Researcher: The target is a nonstructural protein from Microviridae sp.: MRLEIFSVFDIALGAFGRPMFLNSVGQAMRSFSDEVNRKSDDNNMYRHPEDFALFHCGTWVDDDGSFEVFDRPQRLTNAVDVLVKEN

The starting antibody Fv, numbered sequentially along each chain, is: VH: QVQLVQSGGEVKKPGASVKVSCKASGYTFTESDYSWVRQAPGQGLEWMGWINPNSGLTNYEQKFQGRVTMTTDTSTGTAYMELRSLTSDDTAVYYCARDDEEDYLSPGIRAMAVWGQGTTVTVSS VL: DIQLTQSPDSLAVSLGERATINCKSSQSLLHPSIGVNLLAWYQQKPGQPPKLLIYWASTRFSGVPDRFSGSGSGTDFTLTISSLQAEDVAVYYCQQGFLSPRTFGGGTKVDIK

Structure prediction before any mutation:
Amino acid sequence: MRLEIFSVFDIALGAFGRPMFLNSVGQAMRSFSDEVNRKSDDNNMYRHPEDFALFHCGTWVDDDGSFEVFDRPQRLTNAVDVLVKEN
Amino acid sequence: QVQLVQSGGEVKKPGASVKVSCKASGYTFTESDYSWVRQAPGQGLEWMGWINPNSGLTNYEQKFQGRVTMTTDTSTGTAYMELRSLTSDDTAVYYCARDDEEDYLSPGIRAMAVWGQGTTVTVSS
Amino acid sequence: DIQLTQSPDSLAVSLGERATINCKSSQSLLHPSIGVNLLAWYQQKPGQPPKLLIYWASTRFSGVPDRFSGSGSGTDFTLTISSLQAEDVAVYYCQQGFLSPRTFGGGTKVDIK
């Protein structure tokens, strides 16, 4: 089994969040988009989407417990680019 | 040397489709987003949309939504834009451009630093 | 959508004189956490693709001559050519990258008087 490794970078903090291990890039994109668009006063990604981006960091392989990481995290999207607009 | 080389000009009839290619070289293809911009004769620049080659995420300008498809082939380092149901209003030069950033952790410059040479598409009956 | 309004539509300036182009945004382009404005300026000559001059409102792109400078914040931005050269005859566009869809200003044609 292979899990893809993702993290959200917070520009205001200058830091990556806790890594997430998911089955695919598509799953990560959907989860990120859903959270960015969750309208709530306690959701900083909805309130300040300009500060957040989703990155793909590598792959974890359960056969040997190895990590296949990129030379640098690869940006998948900025939060502003998945924010659903309303008229 | 960083460059984008586009496919050659095309003449199309109304109702046809066109697919323009944009081959990237001189850098890692997946480190940038790719935008498509068109310019009708004597007119200004019109942003059509962009694609992220890592996620496949696209963002299309609303007037093209449903008529445009942007794709990439990471194995060849090539971006594609297909515009369907052409009318004479689609006669323009079509540019691909690299959305790029000086720092990969920034929000990006959200601007196009490297442009292809342009592809002229003429739609006439 | 964010509208960008450029002024003037055209401008004639004597060789060696200052050219000033304005771009007004319908809403703020400021990224508050890093303090940059997501506005770019392009130069386009006939038969050529646009060339990036300025990004983040005031940061000159690599290889762009010092006579080009950008200023402004929030909604009001200016491109200045401090000493116009013959090769600066072109159409200039502003572009915002703050929201999708990205939008361009209508362009400003700069000619030698």
């Amino acid at each position: 089994m292979r899990l893809e490794i993702f993290s959200v970078f917070d520009i205001a903090l200058g830091a990556f969040g806790r890594p997430m291990f998911l089955n695919s890039v598509g799953q990560a994109m959907r989860s990120f988009s859903d959270e960015v668009n969750r309208k709530s006063d306690d959701n900083n990604m909805y309130r300040h989407p300009e500060d957040f981006a989703l990155f793909h960091c590598g792959t974890w392989v359960d056969d040997d417990g190895s990590f296949e990481v990129f030379d640098r995290p690869q940006r998948l999207t900025n939060a502003v680019d998945v924010l659903v607009k309303e008229n | 040397q960083v460059q984008l080389v586009q496919s050659g000009g095309e003449v199309k009839k109304p109702g046809a489709s066109v697919k323009v290619s944009c081959k990237a070289s001189g850098y890692t293809f997946t480190e940038s987003d790719y935008s498509w911009v068109r310019q009708a004769p004597g007119q200004g620049l019109e942003w059509m949309g962009w694609i992220n080659p890592n996620s496949g995420l696209t963002n299309y300008e609303q007037k093209f939504q449903g008529r445009v498809t942007m794709t990439t082939d990471t194995s060849t380092g090539t971006a594609y834009m297909e515009l369907r149901s052409l009318t004479s209003d689609d006669t323009a030069v079509y540019y691909c451009a690299r959305d790029d950033e000086e720092d990969y952790l920034s929000p990006g410059i959200r601007a196009m630093a490297v442009w292809g040479q342009g592809t002229t598409v003429t739609v006439s009956s | 959508d964010i509208q960008l309004t450029q002024s003037p539509d055209s401008l004639a300036v004597s060789l060696g004189e200052r050219a000033t182009i304005n771009c007004k945004s319908s809403q703020s382009l400021l990224h508050p956490s890093i303090g940059v404005n997501l506005l770019a300026w392009y130069q386009q000559k006939p038969g050529q693709p646009p060339k990036l001059l300025i990004y983040w409102a005031s940061t000159r792109f690599s290889g762009v001559p010092d006579r080009f400078s950008g200023s402004g914040s929030g909604t009001d931005f200016t491109l200045t050519i401090s000493s116009l050269q013959a090769e600066d005859v072109a159409v200039y566009y502003c572009q915002q990258g703050f929201l999708s869809p990205r939008t361009f200003g209508g362009g400003t044609k700069v000619d030698i008087k």

Modeller: All structures and outcomes here come from computation, not from experiment.

Researcher: How is binding affected by G to P at VH position 108, with I to V at VL position 34?

Modeller: Very positively, in the prediction, and this variant becomes the baseline. VH P108 brushes target I11, where glycine has no stable contact, and VL V34 grazes I11 as isoleucine does. The pose shifts, letting VH T30 hydrogen-bond to target Q74 and VH Y104 rest against target F9. Proline may stiffen CDR-H3 in a useful shape, but neither replacement is tested alone.

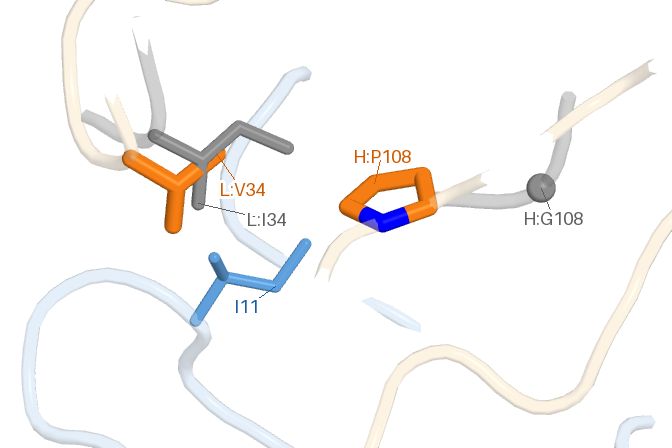
VH G to P at 108 and VL I to V at 34 beside target I11, with old side chains gray, new ones orange and target residues blue. Only one of the repeated predictions is pictured each time, with dashes for its possible hydrogen bonds; some don't hold up in repeat predictions, and the text doesn't count them.

Researcher: Weaker or stronger: the binder with N to D at VH 54 and D to T at VH 103?

Modeller: Predicted weaker, so the baseline stays. VH N54 lies against target Q74 and hydrogen-bonds to the R75 backbone, while VH D103 only skims the surface. The variant adopts another pose, where neither new residue holds a contact. Aspartate lacks asparagine's hydrogen-bond donor, which may matter here.

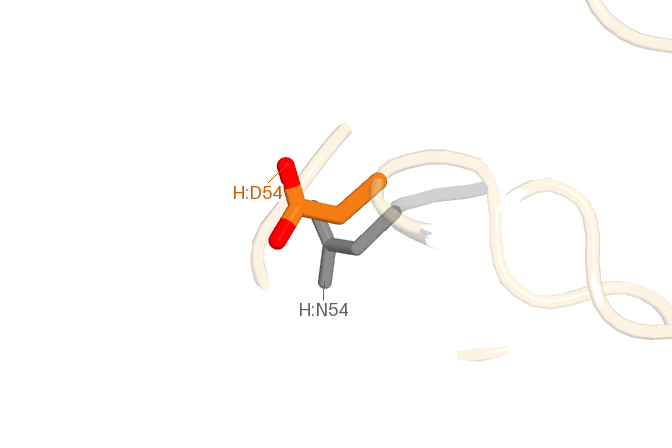
VH N to D at 54, with the old binder overlaid on the new pose and no target residue near enough to draw.

Researcher: Say whether D to E at VH 100, with P to V at VH 108, raises binding.

Modeller: It doesn't; it lowers predicted binding. The pose changes, and glutamate loses the packing and salt bridge that VH D100 makes with target R75. VH 108 now brushes target Q74 instead of I11. Keeping the negative charge is apparently not enough to keep the bridge.

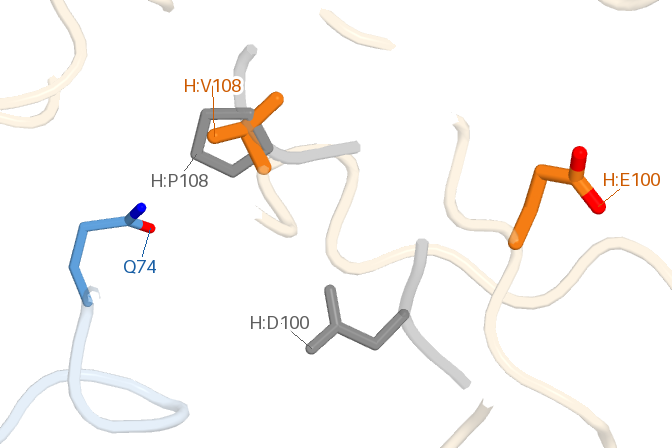
VH D to E at 100 and P to V at 108 with target Q74, the old binder overlaid on the new pose.

Researcher: How would E to Y at VH 31 and W to F at VH 50 change engagement with the target?

Modeller: They strengthen modelled engagement, and both enter the baseline. VH Y31 packs against target R72, which glutamate only grazes, plausibly because a ring offers arginine a broad face. VH F50 keeps tryptophan's contact with target D81, and VL L99 gains one with target V80.

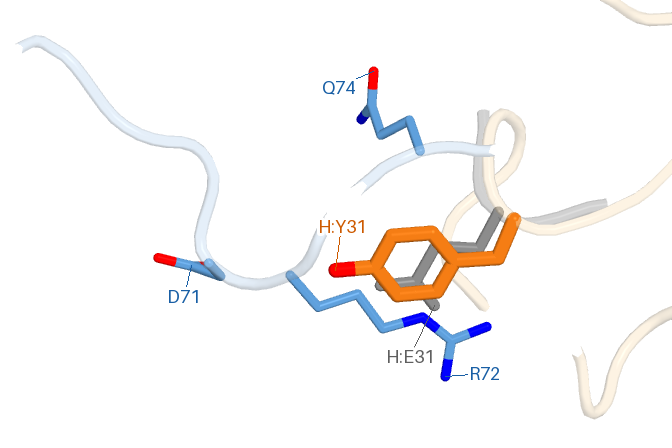
VH E to Y at 31, with target D71, R72 and Q74.

Researcher: Do Y to E at VH 31 and Y to L at VH 104 sacrifice binding strength?

Modeller: Yes, a great deal of predicted strength. VH 31 lets go of target R72, and the links from VH T30 to target Q74 and VH D33 to target R75 disappear. VH L104 still meets target F9, F16, F55 and P73, so the visible losses cluster in CDR-H1, though either replacement could contribute.

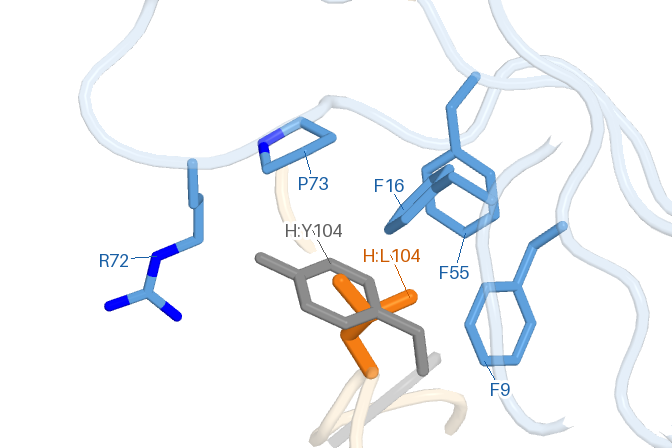
VH Y to L at 104, with target F9, F16, F55, R72 and P73.

Researcher: How is binding affected by N to L at VH 54 and N to E at VH 59?

Modeller: Very negatively, as modelled. VH L54 touches target Q74 and L76 but cannot make asparagine's hydrogen bond to the R75 backbone. VH 59, previously just grazing target D81, gains a salt bridge to target K85 but puts a negative charge beside D81. That repulsion and the lost bonds, including those of VH T30 and D33, probably outweigh the gain.

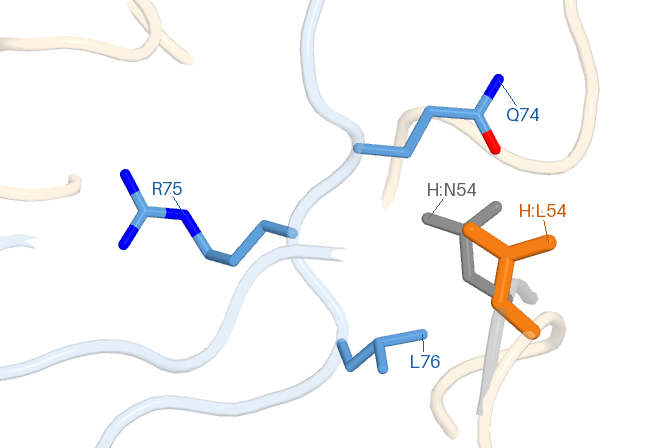
VH N to L at 54, with target Q74, R75 and L76.

Researcher: Weaker or stronger with N to D at VH 52 and S to N at VL 100?

Modeller: Much weaker, by prediction. VH D52 stays against target L76 but loses the hydrogen bond to the R75 backbone. VL N100 still bonds to target D81, but the backbone bond to target K85 goes. Similar size seems no substitute for the same hydrogen bonds.

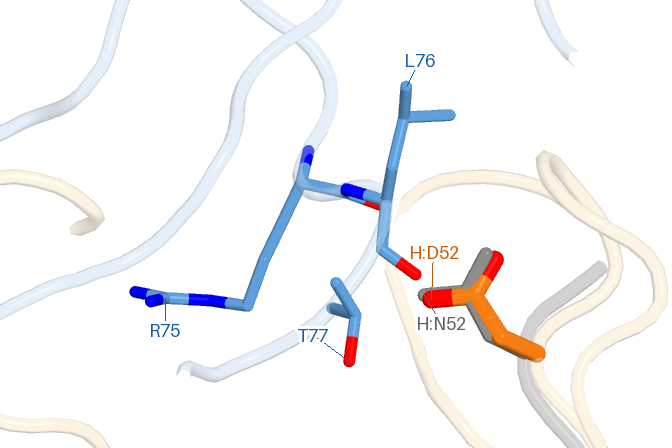
VH N to D at 52, with target R75, L76 and T77.

Researcher: Say whether N to D at VH 52 raises binding when paired with S to T at VL 100.

Modeller: It doesn't; computed binding falls sharply. No reliable pose emerges, so contacts cannot explain it. Aspartate at VH 52 is the shared suspect, though both variants also alter VL 100.

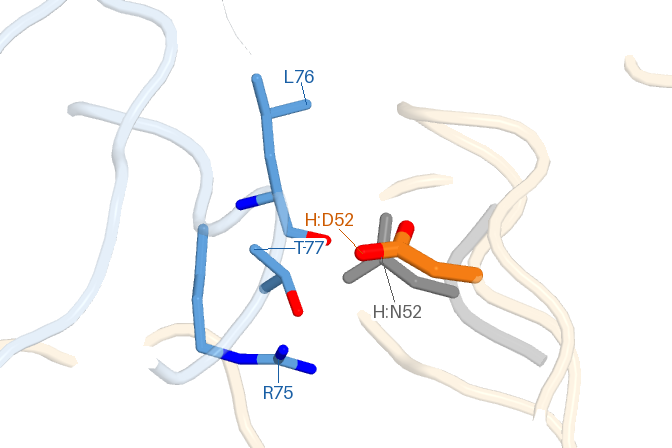
VH N to D at 52 in this variant, with target R75, L76 and T77.

Researcher: How would S to N at VH 55 and Y to R at VH 104 change engagement?

Modeller: They greatly weaken predicted engagement. In the baseline, VH S55 fits against target M29 and L76 and bonds to the L76 backbone, while VH Y104 covers a hydrophobic patch. Extra bulk at 55 or charge at 104 may suit these sites poorly, but the variant's pose is too uncertain to tell.

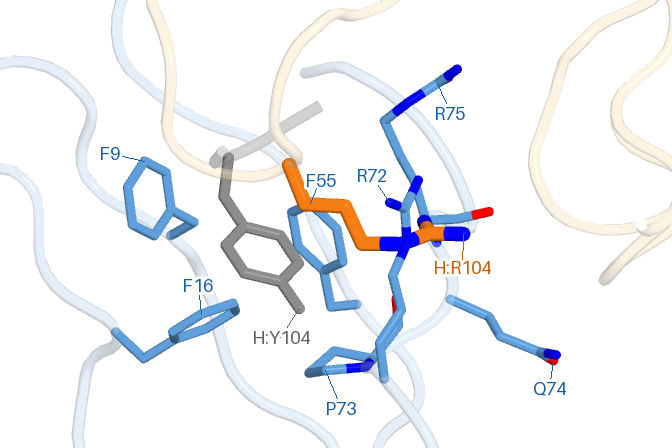
VH Y to R at 104, overlaid on the earlier design's pose, with target residues including F9, F16, F55 and P73.

Researcher: Do F to D at VH 50 and N to D at VH 54 sacrifice strength?

Modeller: Yes, predicted strength drops. VH 50 loses its packing against target D81, an unlikely partner for another acid. VH D54 bonds to target H56 and Q74 instead of the R75 backbone. VH E101 takes over from VH D33 in bridging to target R75, and VH Y104 leaves target F9 and F16.

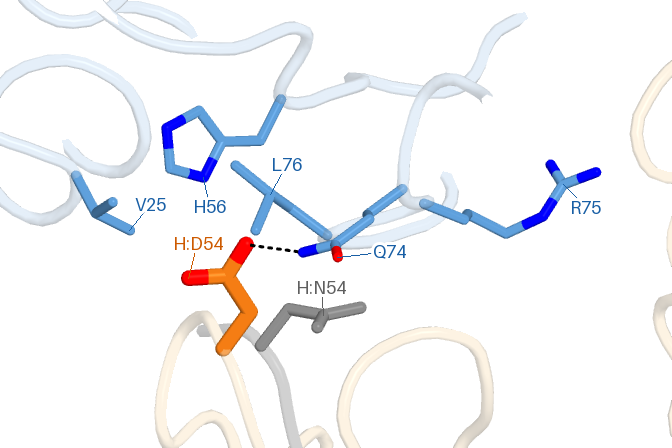
VH N to D at 54, with target V25, H56, Q74, R75 and L76.

Researcher: How is binding affected by F to W at VH 50 and D to E at VH 100?

Modeller: Negatively, in the prediction. Either ring meets target D81, but VH E100 loses aspartate's salt bridge, packing and backbone bond with target R75, plus its bond to target N78. VL L99 also leaves target V80. Both glutamate variants lose R75 at this position, suggesting the side chain is too long.

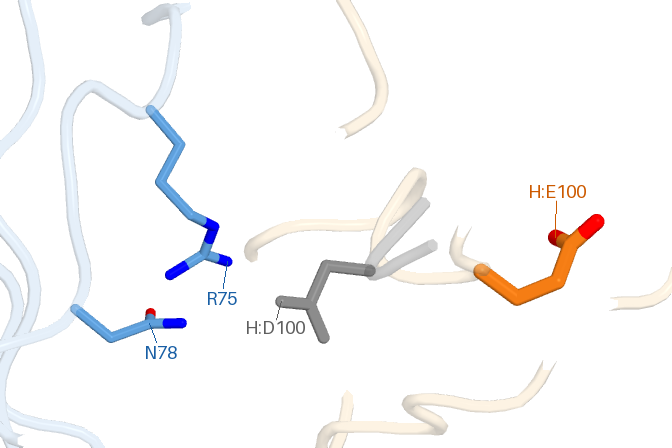
VH D to E at 100, with target R75 and N78.

Researcher: Weaker or stronger with D to N at VH 33 and Y to R at VH 104?

Modeller: Predicted weaker. Neutral VH N33 gives up the salt bridge to target R75, although VH E101 forms one. VH R104 keeps target F9 and F16 but loses F55 and P73, so arginine seems a poorer match for this nonpolar patch.

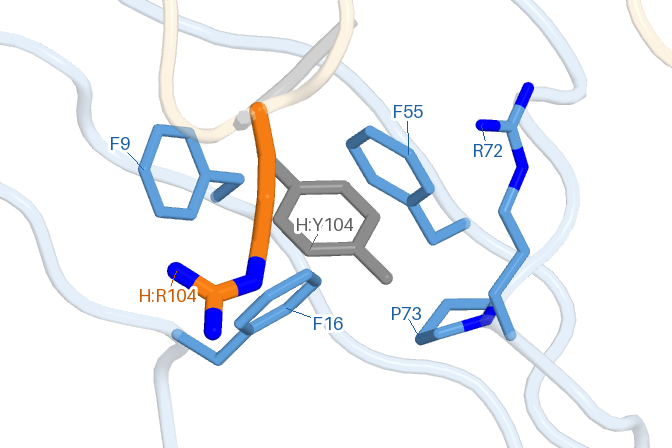
VH Y to R at 104, with target F9, F16, F55, R72 and P73.

Researcher: Say whether H to A at VL 31, with L to Y at VL 38, raises binding.

Modeller: It does, by prediction, and both join the baseline. VL A31 still touches target E50 without histidine's bond to its backbone, and VL 38 has no stable contact either way. VH L105 settles onto target F9 and F16, while VH Y104 trades target F9 and F55 for R72. The contacts don't clearly explain the gain, which may be indirect.

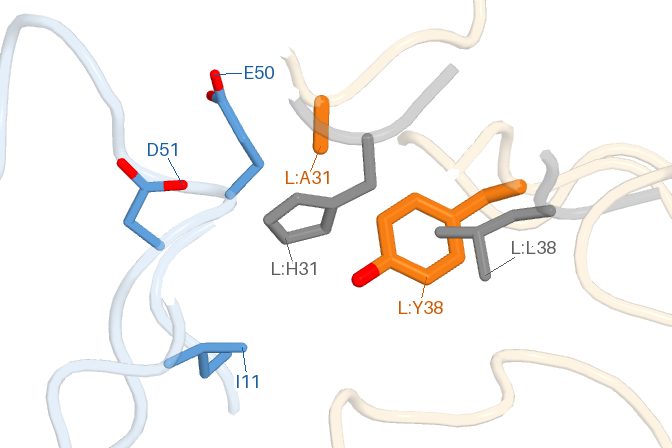
VL H to A at 31 and L to Y at 38, with target I11, E50 and D51.

Researcher: How would Y to D at VH 31 and A to N at VL 31 change engagement?

Modeller: They weaken modelled engagement. VL N31 adds hydrogen bonds to target D51 and the E50 backbone. But VH D31 loses target R72, and VH T30 and D33 lose target Q74 and R75. This echoes the return to glutamate at VH 31, suggesting that tyrosine helps seat the loop.

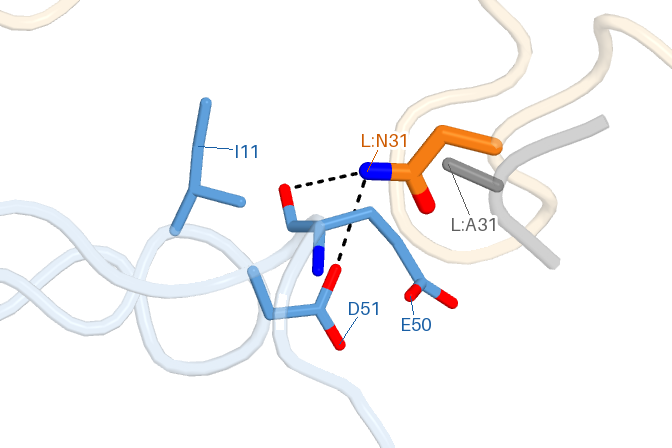
VL A to N at 31, with target I11, E50 and D51.

Researcher: Do F to N at VH 50 and R to G at VH 110 sacrifice strength?

Modeller: Yes, computed strength falls. Target D81 loses both the ring of VH F50 and the salt bridge from VH R110, and neither new residue holds a contact. VH D100 also loses its packing and backbone bond with target R75. New salt bridges from VH E101 to target R72 and R75 apparently don't compensate.

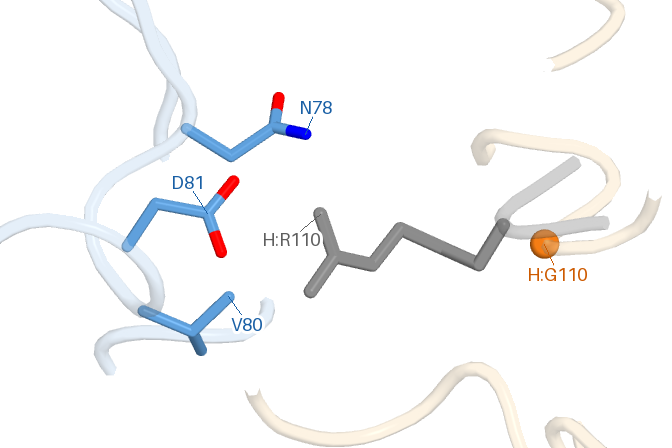
VH R to G at 110, with target N78, V80 and D81.

Researcher: Which design comes out best overall?

Modeller: The one carrying VH Y31, F50 and P108 with VL A31, V34 and Y38. It has a confidently modelled interface and far better predicted binding than the start: VH: QVQLVQSGGEVKKPGASVKVSCKASGYTFTYSDYSWVRQAPGQGLEWMGFINPNSGLTNYEQKFQGRVTMTTDTSTGTAYMELRSLTSDDTAVYYCARDDEEDYLSPPIRAMAVWGQGTTVTVSS VL: DIQLTQSPDSLAVSLGERATINCKSSQSLLAPSVGVNYLAWYQQKPGQPPKLLIYWASTRFSGVPDRFSGSGSGTDFTLTISSLQAEDVAVYYCQQGFLSPRTFGGGTKVDIK

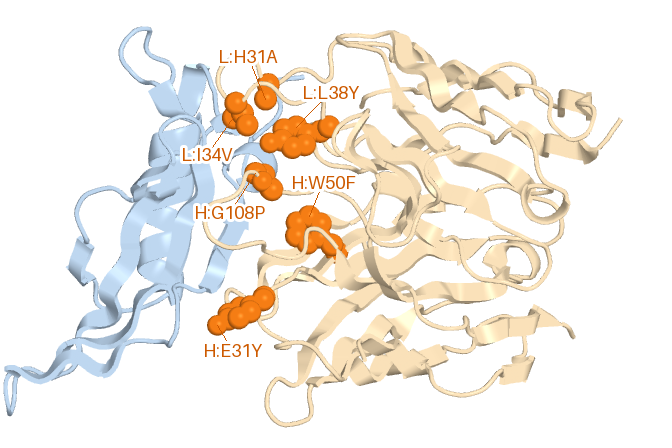
The final complex, with the target pale blue, the binder pale orange and side chains that differ from the start as orange spheres.

Researcher: What does this target want from a binder?

Modeller: The replacements come in pairs, so individual preferences are inferred. The predictions favor a close grip on target R72 through L76: tyrosine at VH 31, aspartates at VH 33 and 100 for target R75, and small neutral hydrogen-bonders, VH N52, N54 and S55, along the target backbone. At target D81 they favor a ring at VH 50 and arginine at VH 110. Target F9, I11 and F16 suit hydrophobic cover from VH Y104, L105, P107 and P108 and VL V34, while alanine suffices at VL 31 alongside VL Y38.

They disfavor acids at VH 31, 50, 52, 54 and 59, a longer acid at VH 100, arginine at VH 104, and new polar contacts gained at the expense of the network around target R75.